The binder covers a small, mostly helical patch on the endonuclease domain of the replication-associated protein (Rep) of Human associated cyclovirus 1, a CRESS-DNA virus. On this surface, two leucines lie among polar and charged side chains.

Target sequence: NSTVRRFCFTWNNYTELNYALCQEFIKKYCKYGIVGKELAPTTNTPHLQGFCNLQKPMRFSTIKKRLDNGIHIEKSMGSDTQNQTYCSKSGEFFEAGDP

The starting design, a 94-residue minibinder: NSLKVFVSKDKEGDKISVELQMQTKKKSKTETFEAPLSKIKELMKLLEEVKDVVKKEGFSQQDLVKAMNKTVSFMSKNGINVKALIKVVLSFLN

Predicted structure:
Amino acid sequence: NSTVRRFCFTWNNYTELNYALCQEFIKKYCKYGIVGKELAPTTNTPHLQGFCNLQKPMRFSTIKKRLDNGIHIEKSMGSDTQNQTYCSKSGEFFEAGDP
Amino acid sequence: NSLKVFVSKDKEGDKISVELQMQTKKKSKTETFEAPLSKIKELMKLLEEVKDVVKKEGFSQQDLVKAMNKTVSFMSKNGINVKALIKVVLSFLN
């Protein structure tokens, strides 16, 4: 099974266009989603930390086509609220939908 | 599909007004931004790559985003506001 409904992702060394694409993806495909801007604590590498609870399951390959082939995606085991807390910790984030 | 880029100089100018005109079968959009004169040569070179991508019938989102990210990165490094360009990109993709 190569589909997922609830996933986390990281996107290293993002641009503002990458961030805008995540926002559009969340608005279009998610029941709830959030993406936050972060710096990695050891390396100071900027990255996006995101979580999506999709309206419908989507294949990993489709998610990568709609965002980026280079993102790291994992199936999420945490609640929408746990992921909301995790992805908003920097204070700069976008979210949409109902957890 | 096309992206057309026009530049004009203000009268005192070390600032250039850059106008982006996008056109698809269904919509058109015009956005403007300002850039330093010293950066225009490289900016126009980067935008030419984008123009070439959108000319192709059936261009991939990945190819457009890759070309545009080069331009967005250059603009960000040089303090040039990227909102107009992002709006144009999203219009091509939506």

All structures and binding outcomes here are computed rather than measured. Each trial makes substitutions in the incumbent, the best binder so far.

## Trial 1: Leu90Gly

Q: Does the Leu90Gly variant retain less affinity for the target than the starting design?

A: Yes, it is predicted to retain far less, and the start remains the incumbent. Leu90, on binder helix 3, rests against target Glu24, and with glycine no reliable binding mode emerges. Glycine removes that packing surface and may also loosen the helix.

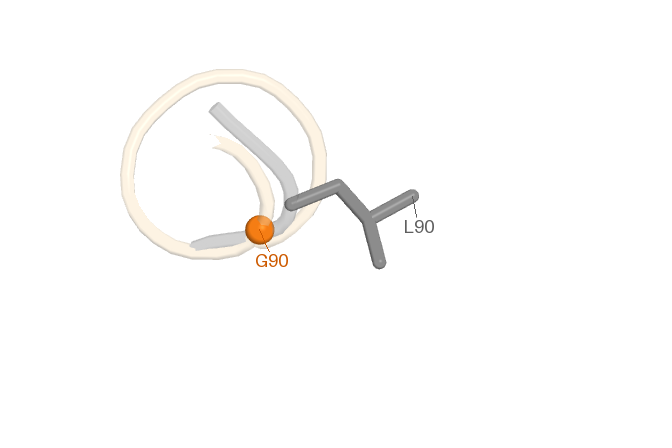
Leu90Gly with the old binder laid onto the new pose, the old side chain gray and the new residue orange; target residues, blue in close-ups, are too distant to appear. Each close-up shows one of several predicted models, with close polar atoms joined by dashes; only those that persist from model to model count as bonds in the text.

## Trial 2: Val7Pro

Q: Is the Val7Pro variant a stronger binder?

A: Yes, it is predicted to be stronger and becomes the incumbent. Neither residue at this site on binder strand 1 keeps a target contact, so the effect is presumably indirect. Elsewhere, binder Val72 and Leu93 gain packing against target Leu17 and Leu21, respectively, and binder Gln62 moves its hydrogen bond from target Asn69 to the backbone of target Lys65.

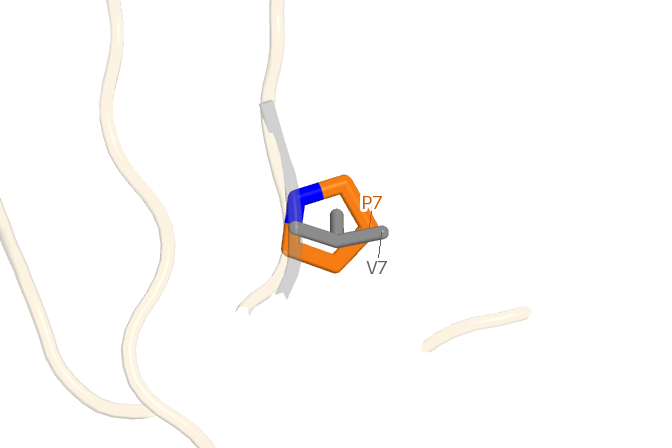
Val7Pro, with no target residue near enough to draw.

## Trial 3: Met68Phe and Leu90His

Q: Could you say whether, after Met68Phe and Leu90His, the binder attaches better than before?

A: No, it is expected to attach far less well, and the pair is dropped. Met68 on binder helix 2 meets target Leu17, and binder Leu90 meets target Glu24, but the variant cannot be placed with confidence. This trial alone cannot separate the two substitutions.

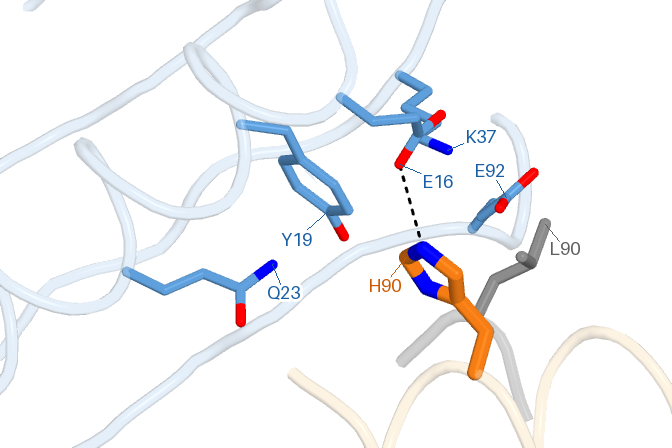
Leu90His, with the old binder laid onto the new pose and target Glu16, Tyr19, Gln23, Lys37 and Glu92 drawn.

## Trial 4: Met68Phe

Q: Does the variant with Met68Phe alone retain less affinity than the incumbent?

A: No, it holds slightly more predicted affinity, and Phe68 is kept. The ring only grazes target Leu17, where methionine packs against it. Binder Gln62 regains its hydrogen bond to target Asn69, while binder Val65 and Leu93 lose their packing on target Leu21. These mixed changes do not clearly explain the gain. The result does implicate Leu90His in trial 3, perhaps because a polar ring replaces leucine poorly.

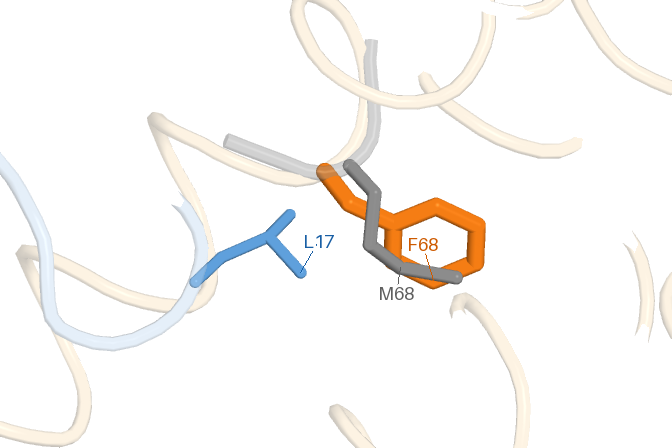
Met68Phe beside target Leu17.

## Trial 5: Gln62Val

Q: Is the Gln62Val variant a stronger binder?

A: No, the prediction is that it is probably weaker, so the incumbent stays. Gln62, on binder helix 2, hydrogen-bonds to target Asn69 and the backbone of target Lys65. Valine's side chain can form neither bond and merely brushes that lysine. The loss seems to outweigh two recovered contacts: binder Gln61 with the backbone of target Arg66, and binder Val65 with target Leu21.

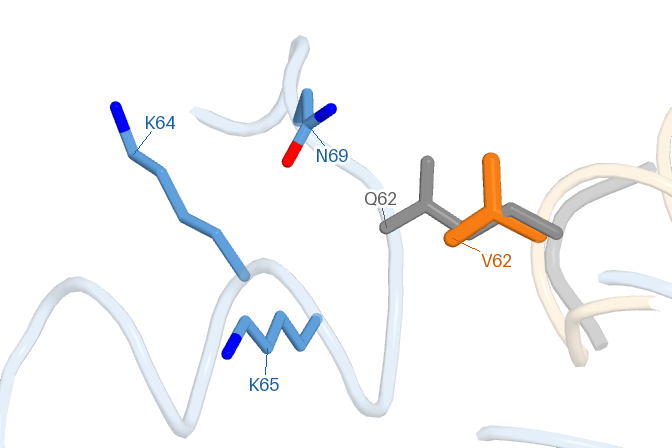
Gln62Val with target Lys64, Lys65 and Asn69.

## Trial 6: Glu12Thr and Gln61Arg

Q: After Glu12Thr and Gln61Arg, does the binder attach better?

A: No, it is modelled as attaching less well, and neither is kept. Binder loop position 12 has no lasting target contact either way. On binder helix 2, Arg61 adds a hydrogen bond to the backbone of target Arg66, but Gln62 loses both of its own. Binder Val65 shifts from target Leu17 to Leu21, and binder Asn69 picks up target Leu17. Trading two bonds for one may be the cost, though neither substitution is tested alone.

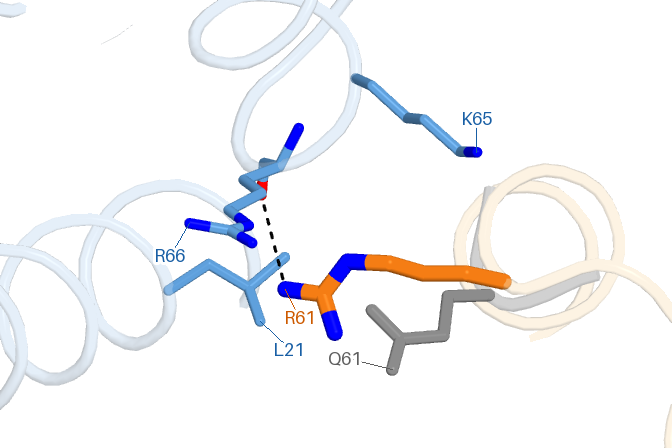
Gln61Arg with target Leu21, Lys65 and Arg66.

## Trial 7: Phe59Met and Val82Thr

Q: Does the variant with Phe59Met and Val82Thr retain less affinity than the incumbent?

A: No, it is computed to hold more, and both carry forward. Binder loop position 59 makes no consistent target contact before or after. On binder helix 3, Val82 packs against target Glu16, which threonine only skims. Binder Gln61 and Gln62 gain hydrogen bonds to the backbones of target Arg66 and Lys64, respectively, and binder Val65 regains target Leu21. The pair may help seat helix 2, but neither can take the credit alone.

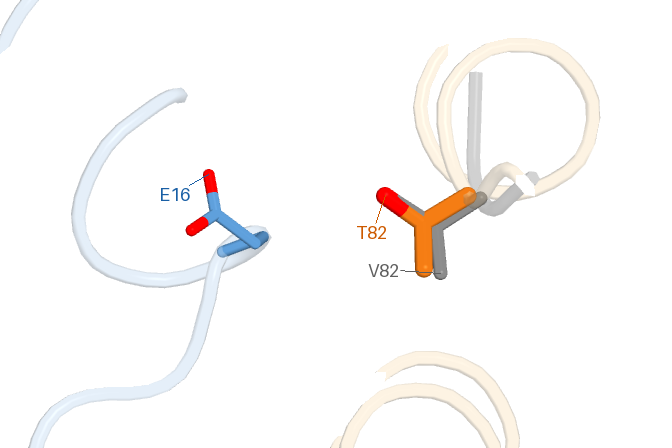
Val82Thr beside target Glu16.

## Trial 8: Val65Tyr

Q: Is the Val65Tyr variant a stronger binder?

A: No, it is predicted to be far weaker, so valine stays. Val65, on binder helix 2, lies against target Leu17 and Leu21. Tyrosine keeps both, reaches target Trp11, and hydrogen-bonds to target Asn18 and the backbone of target Leu67. However, binder Gln61 and Gln62 lose their bonds to target Arg66, Lys64 and Asn69. The bulky ring plausibly gains its contacts by displacing its neighbours.

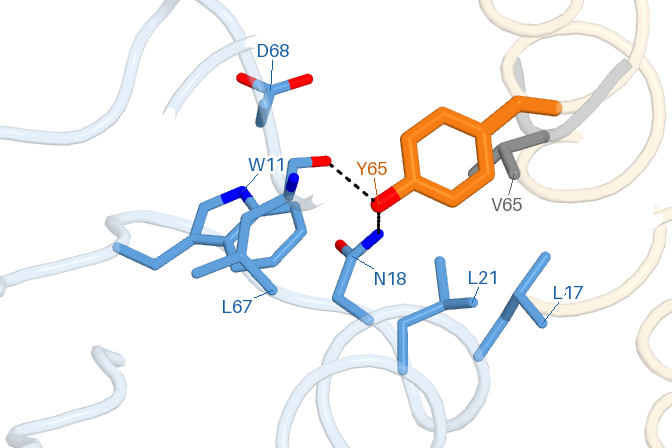
Val65Tyr among target Trp11, Leu17, Asn18, Leu21, Leu67 and Asp68.

## Trial 9: Asn69Tyr and Ser76Asn

Q: Could you say whether Asn69Tyr and Ser76Asn make the binder attach better?

A: No, its predicted attachment is far worse, and both are discarded. On binder helix 2, Asn69 packs against and hydrogen-bonds to target Thr15, while Ser76 lightly touches target Glu16. The variant finds no convincing placement. Losing a compact amide suited to the polar threonine is a possible cause, but it is not isolated.

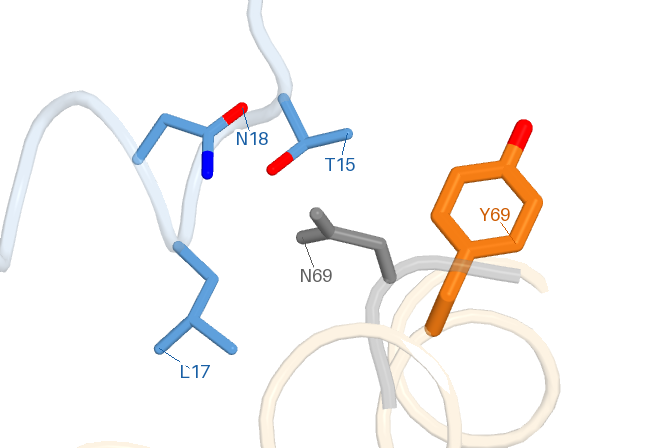
Asn69Tyr with target Thr15, Leu17 and Asn18.

## Trial 10: Val72Phe

Q: Does the Val72Phe variant retain less affinity than the incumbent?

A: No, its computed affinity is about the same, and the incumbent stands. Val72, on binder helix 2, covers target Glu16 and Leu17, whereas phenylalanine covers target Thr15 and Leu17. Binder Lys66 gains a salt bridge to target Asp68, and binder Gln62 gains contacts with that aspartate and the backbone of target Asn69. Binder Gln61 and Asn69 lose their hydrogen bonds, so the changes appear to cancel.

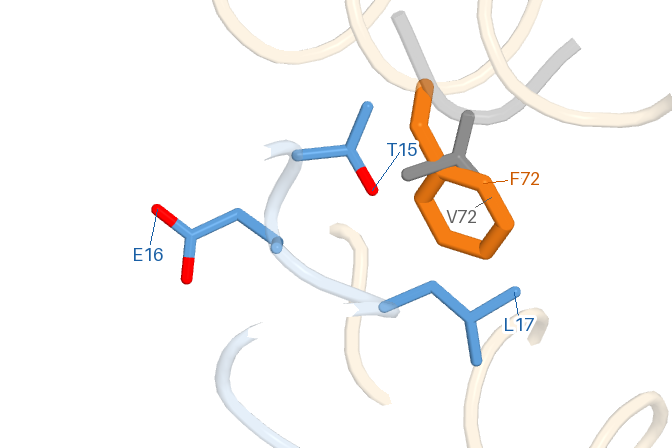
Val72Phe with target Thr15, Glu16 and Leu17.

## Trial 11: Asn69Ser and Ile86Gly

Q: Is the variant with Asn69Ser and Ile86Gly a stronger binder?

A: No, it is expected to be far weaker, and neither is kept. In the incumbent, binder Asn69 holds target Thr15, and Ile86 on binder helix 3 sits against target Glu16 and Leu17. The variant has no dependable bound structure. Shortening both side chains likely strips support from both helices, though each one's share is unknown.

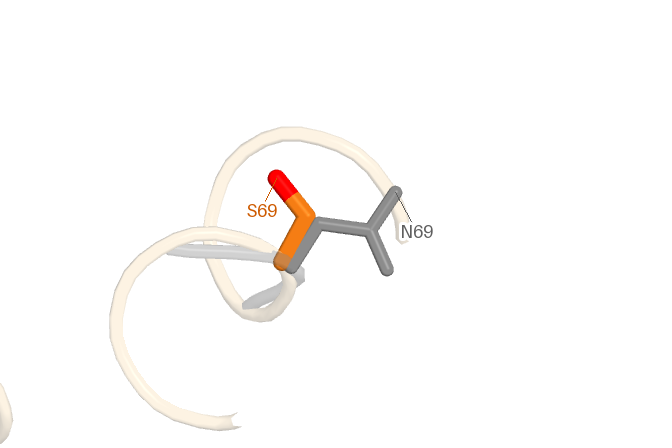
Asn69Ser, with the old binder laid onto the new pose and no target residue close enough to draw.

## Trial 12: Ser73Leu

Q: After Ser73Leu, does the binder attach better than before?

A: No, it is modelled as attaching less well, so serine stays. Ser73, on binder helix 2, hardly reaches target Thr15, while leucine packs against it. Binder Gln62 also gains packing on target Asp68, but binder Val72 loses target Glu16. The larger side chain may nudge the helix, although the contacts do not settle the cause.

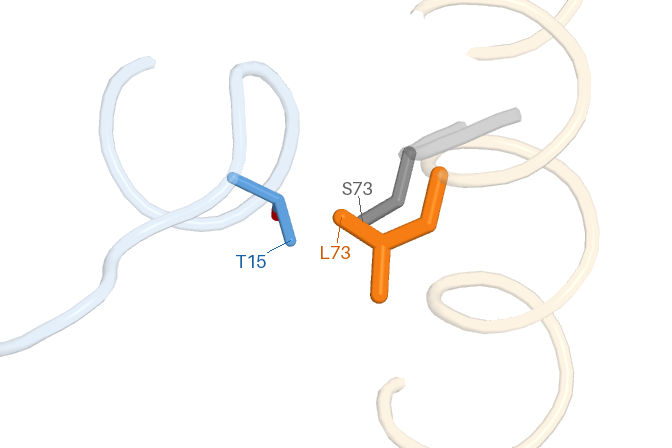
Ser73Leu beside target Thr15.

## Trial 13: Phe68Ser

Q: Does the Phe68Ser variant retain less affinity than the incumbent?

A: No, it is predicted to retain about the same, and Phe68 stays. Either residue on binder helix 2 only grazes target Leu17, suggesting that the ring is dispensable. Binder Gln61 and Gln62 lose their hydrogen bonds without evident cost, so such losses cannot fully explain the earlier setbacks.

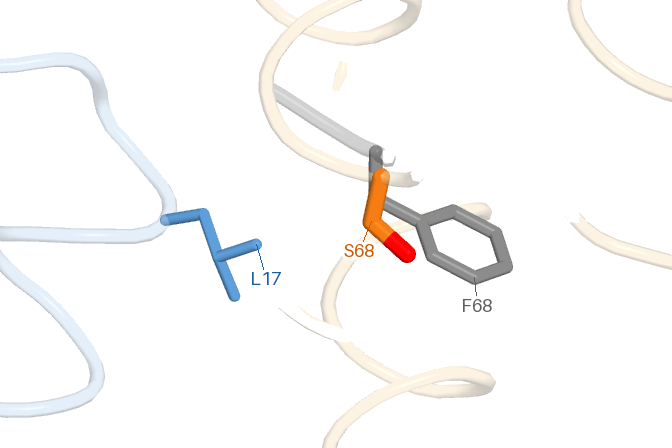
Phe68Ser beside target Leu17.

## Trial 14: Phe68Lys

Q: Is the Phe68Lys variant a stronger binder?

A: No, it is computed to be far weaker and is dropped. Binder Phe68 sits at the edge of target Leu17, and with lysine the complex becomes uncertain. Since methionine, phenylalanine and serine are all tolerated, the likely problem is a positive charge in nonpolar surroundings.

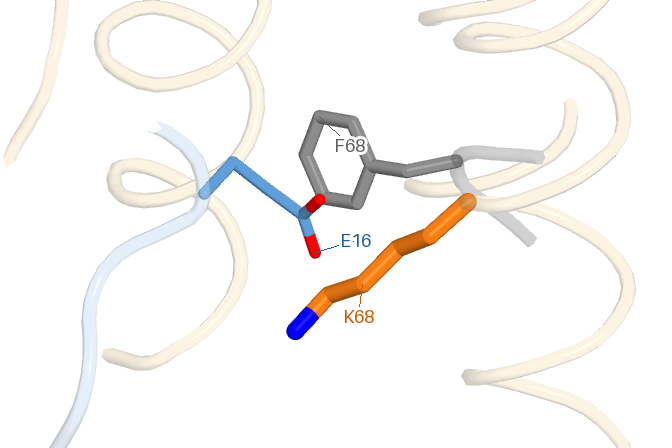
Phe68Lys, with the old binder laid onto the new pose and target Glu16 drawn.

## Trial 15: Val72Leu

Q: Could you say whether the binder attaches better after Val72Leu?

A: No, it is predicted to attach far less well, and valine remains. Binder Val72 rests on target Glu16 and Leu17, but the leucine variant has no trustworthy placement. Size alone cannot explain this, because phenylalanine is tolerated. Leucine's particular shape may fit poorly, though the contacts leave this open.

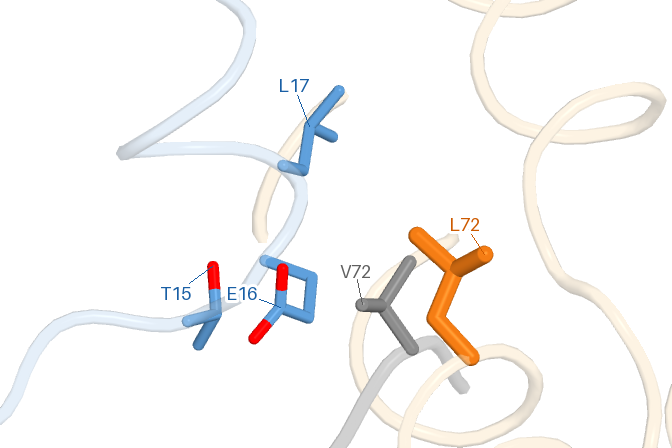
Val72Leu with target Thr15, Glu16 and Leu17.

## What the target wants

The best design carries Val7Pro, Phe59Met, Met68Phe and Val82Thr. It is predicted to bind far better than the start, with moderate confidence in the modelled interface.

Final sequence: NSLKVFPSKDKEGDKISVELQMQTKKKSKTETFEAPLSKIKELMKLLEEVKDVVKKEGMSQQDLVKAFNKTVSFMSKNGINTKALIKVVLSFLN

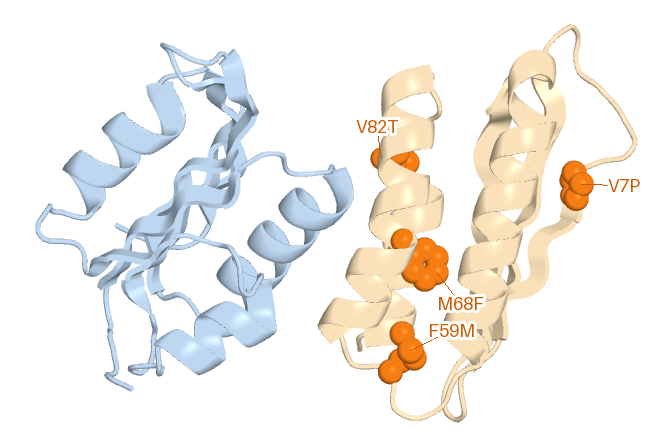
The final complex, with the target pale blue, the binder pale orange and side chains that differ from the start as orange spheres.

The predictions favor a nonpolar face on binder helices 2 and 3. Binder Val65, Val72, Ile86 and Val89 surround target Leu17 and extend to target Glu16 and Leu21, while binder Leu90 lies against target Glu24. Neutral amides suit the rim: binder Asn69 bonds to target Thr15, binder Gln61 to the backbone of target Arg66, and binder Gln62 to target Asn69 and the backbone of target Lys64.

On the binder, the predictions disfavor glycine or histidine at 90, tyrosine at 65, lysine at 68, leucine at 72 or 73, and probably valine at 62. Substitutions at 61, 69 and 86 also fare poorly, though they are tested only in pairs. The predicted gains come from positions that end up with little or no target contact, which favors keeping the central side chains and varying those that may help position them.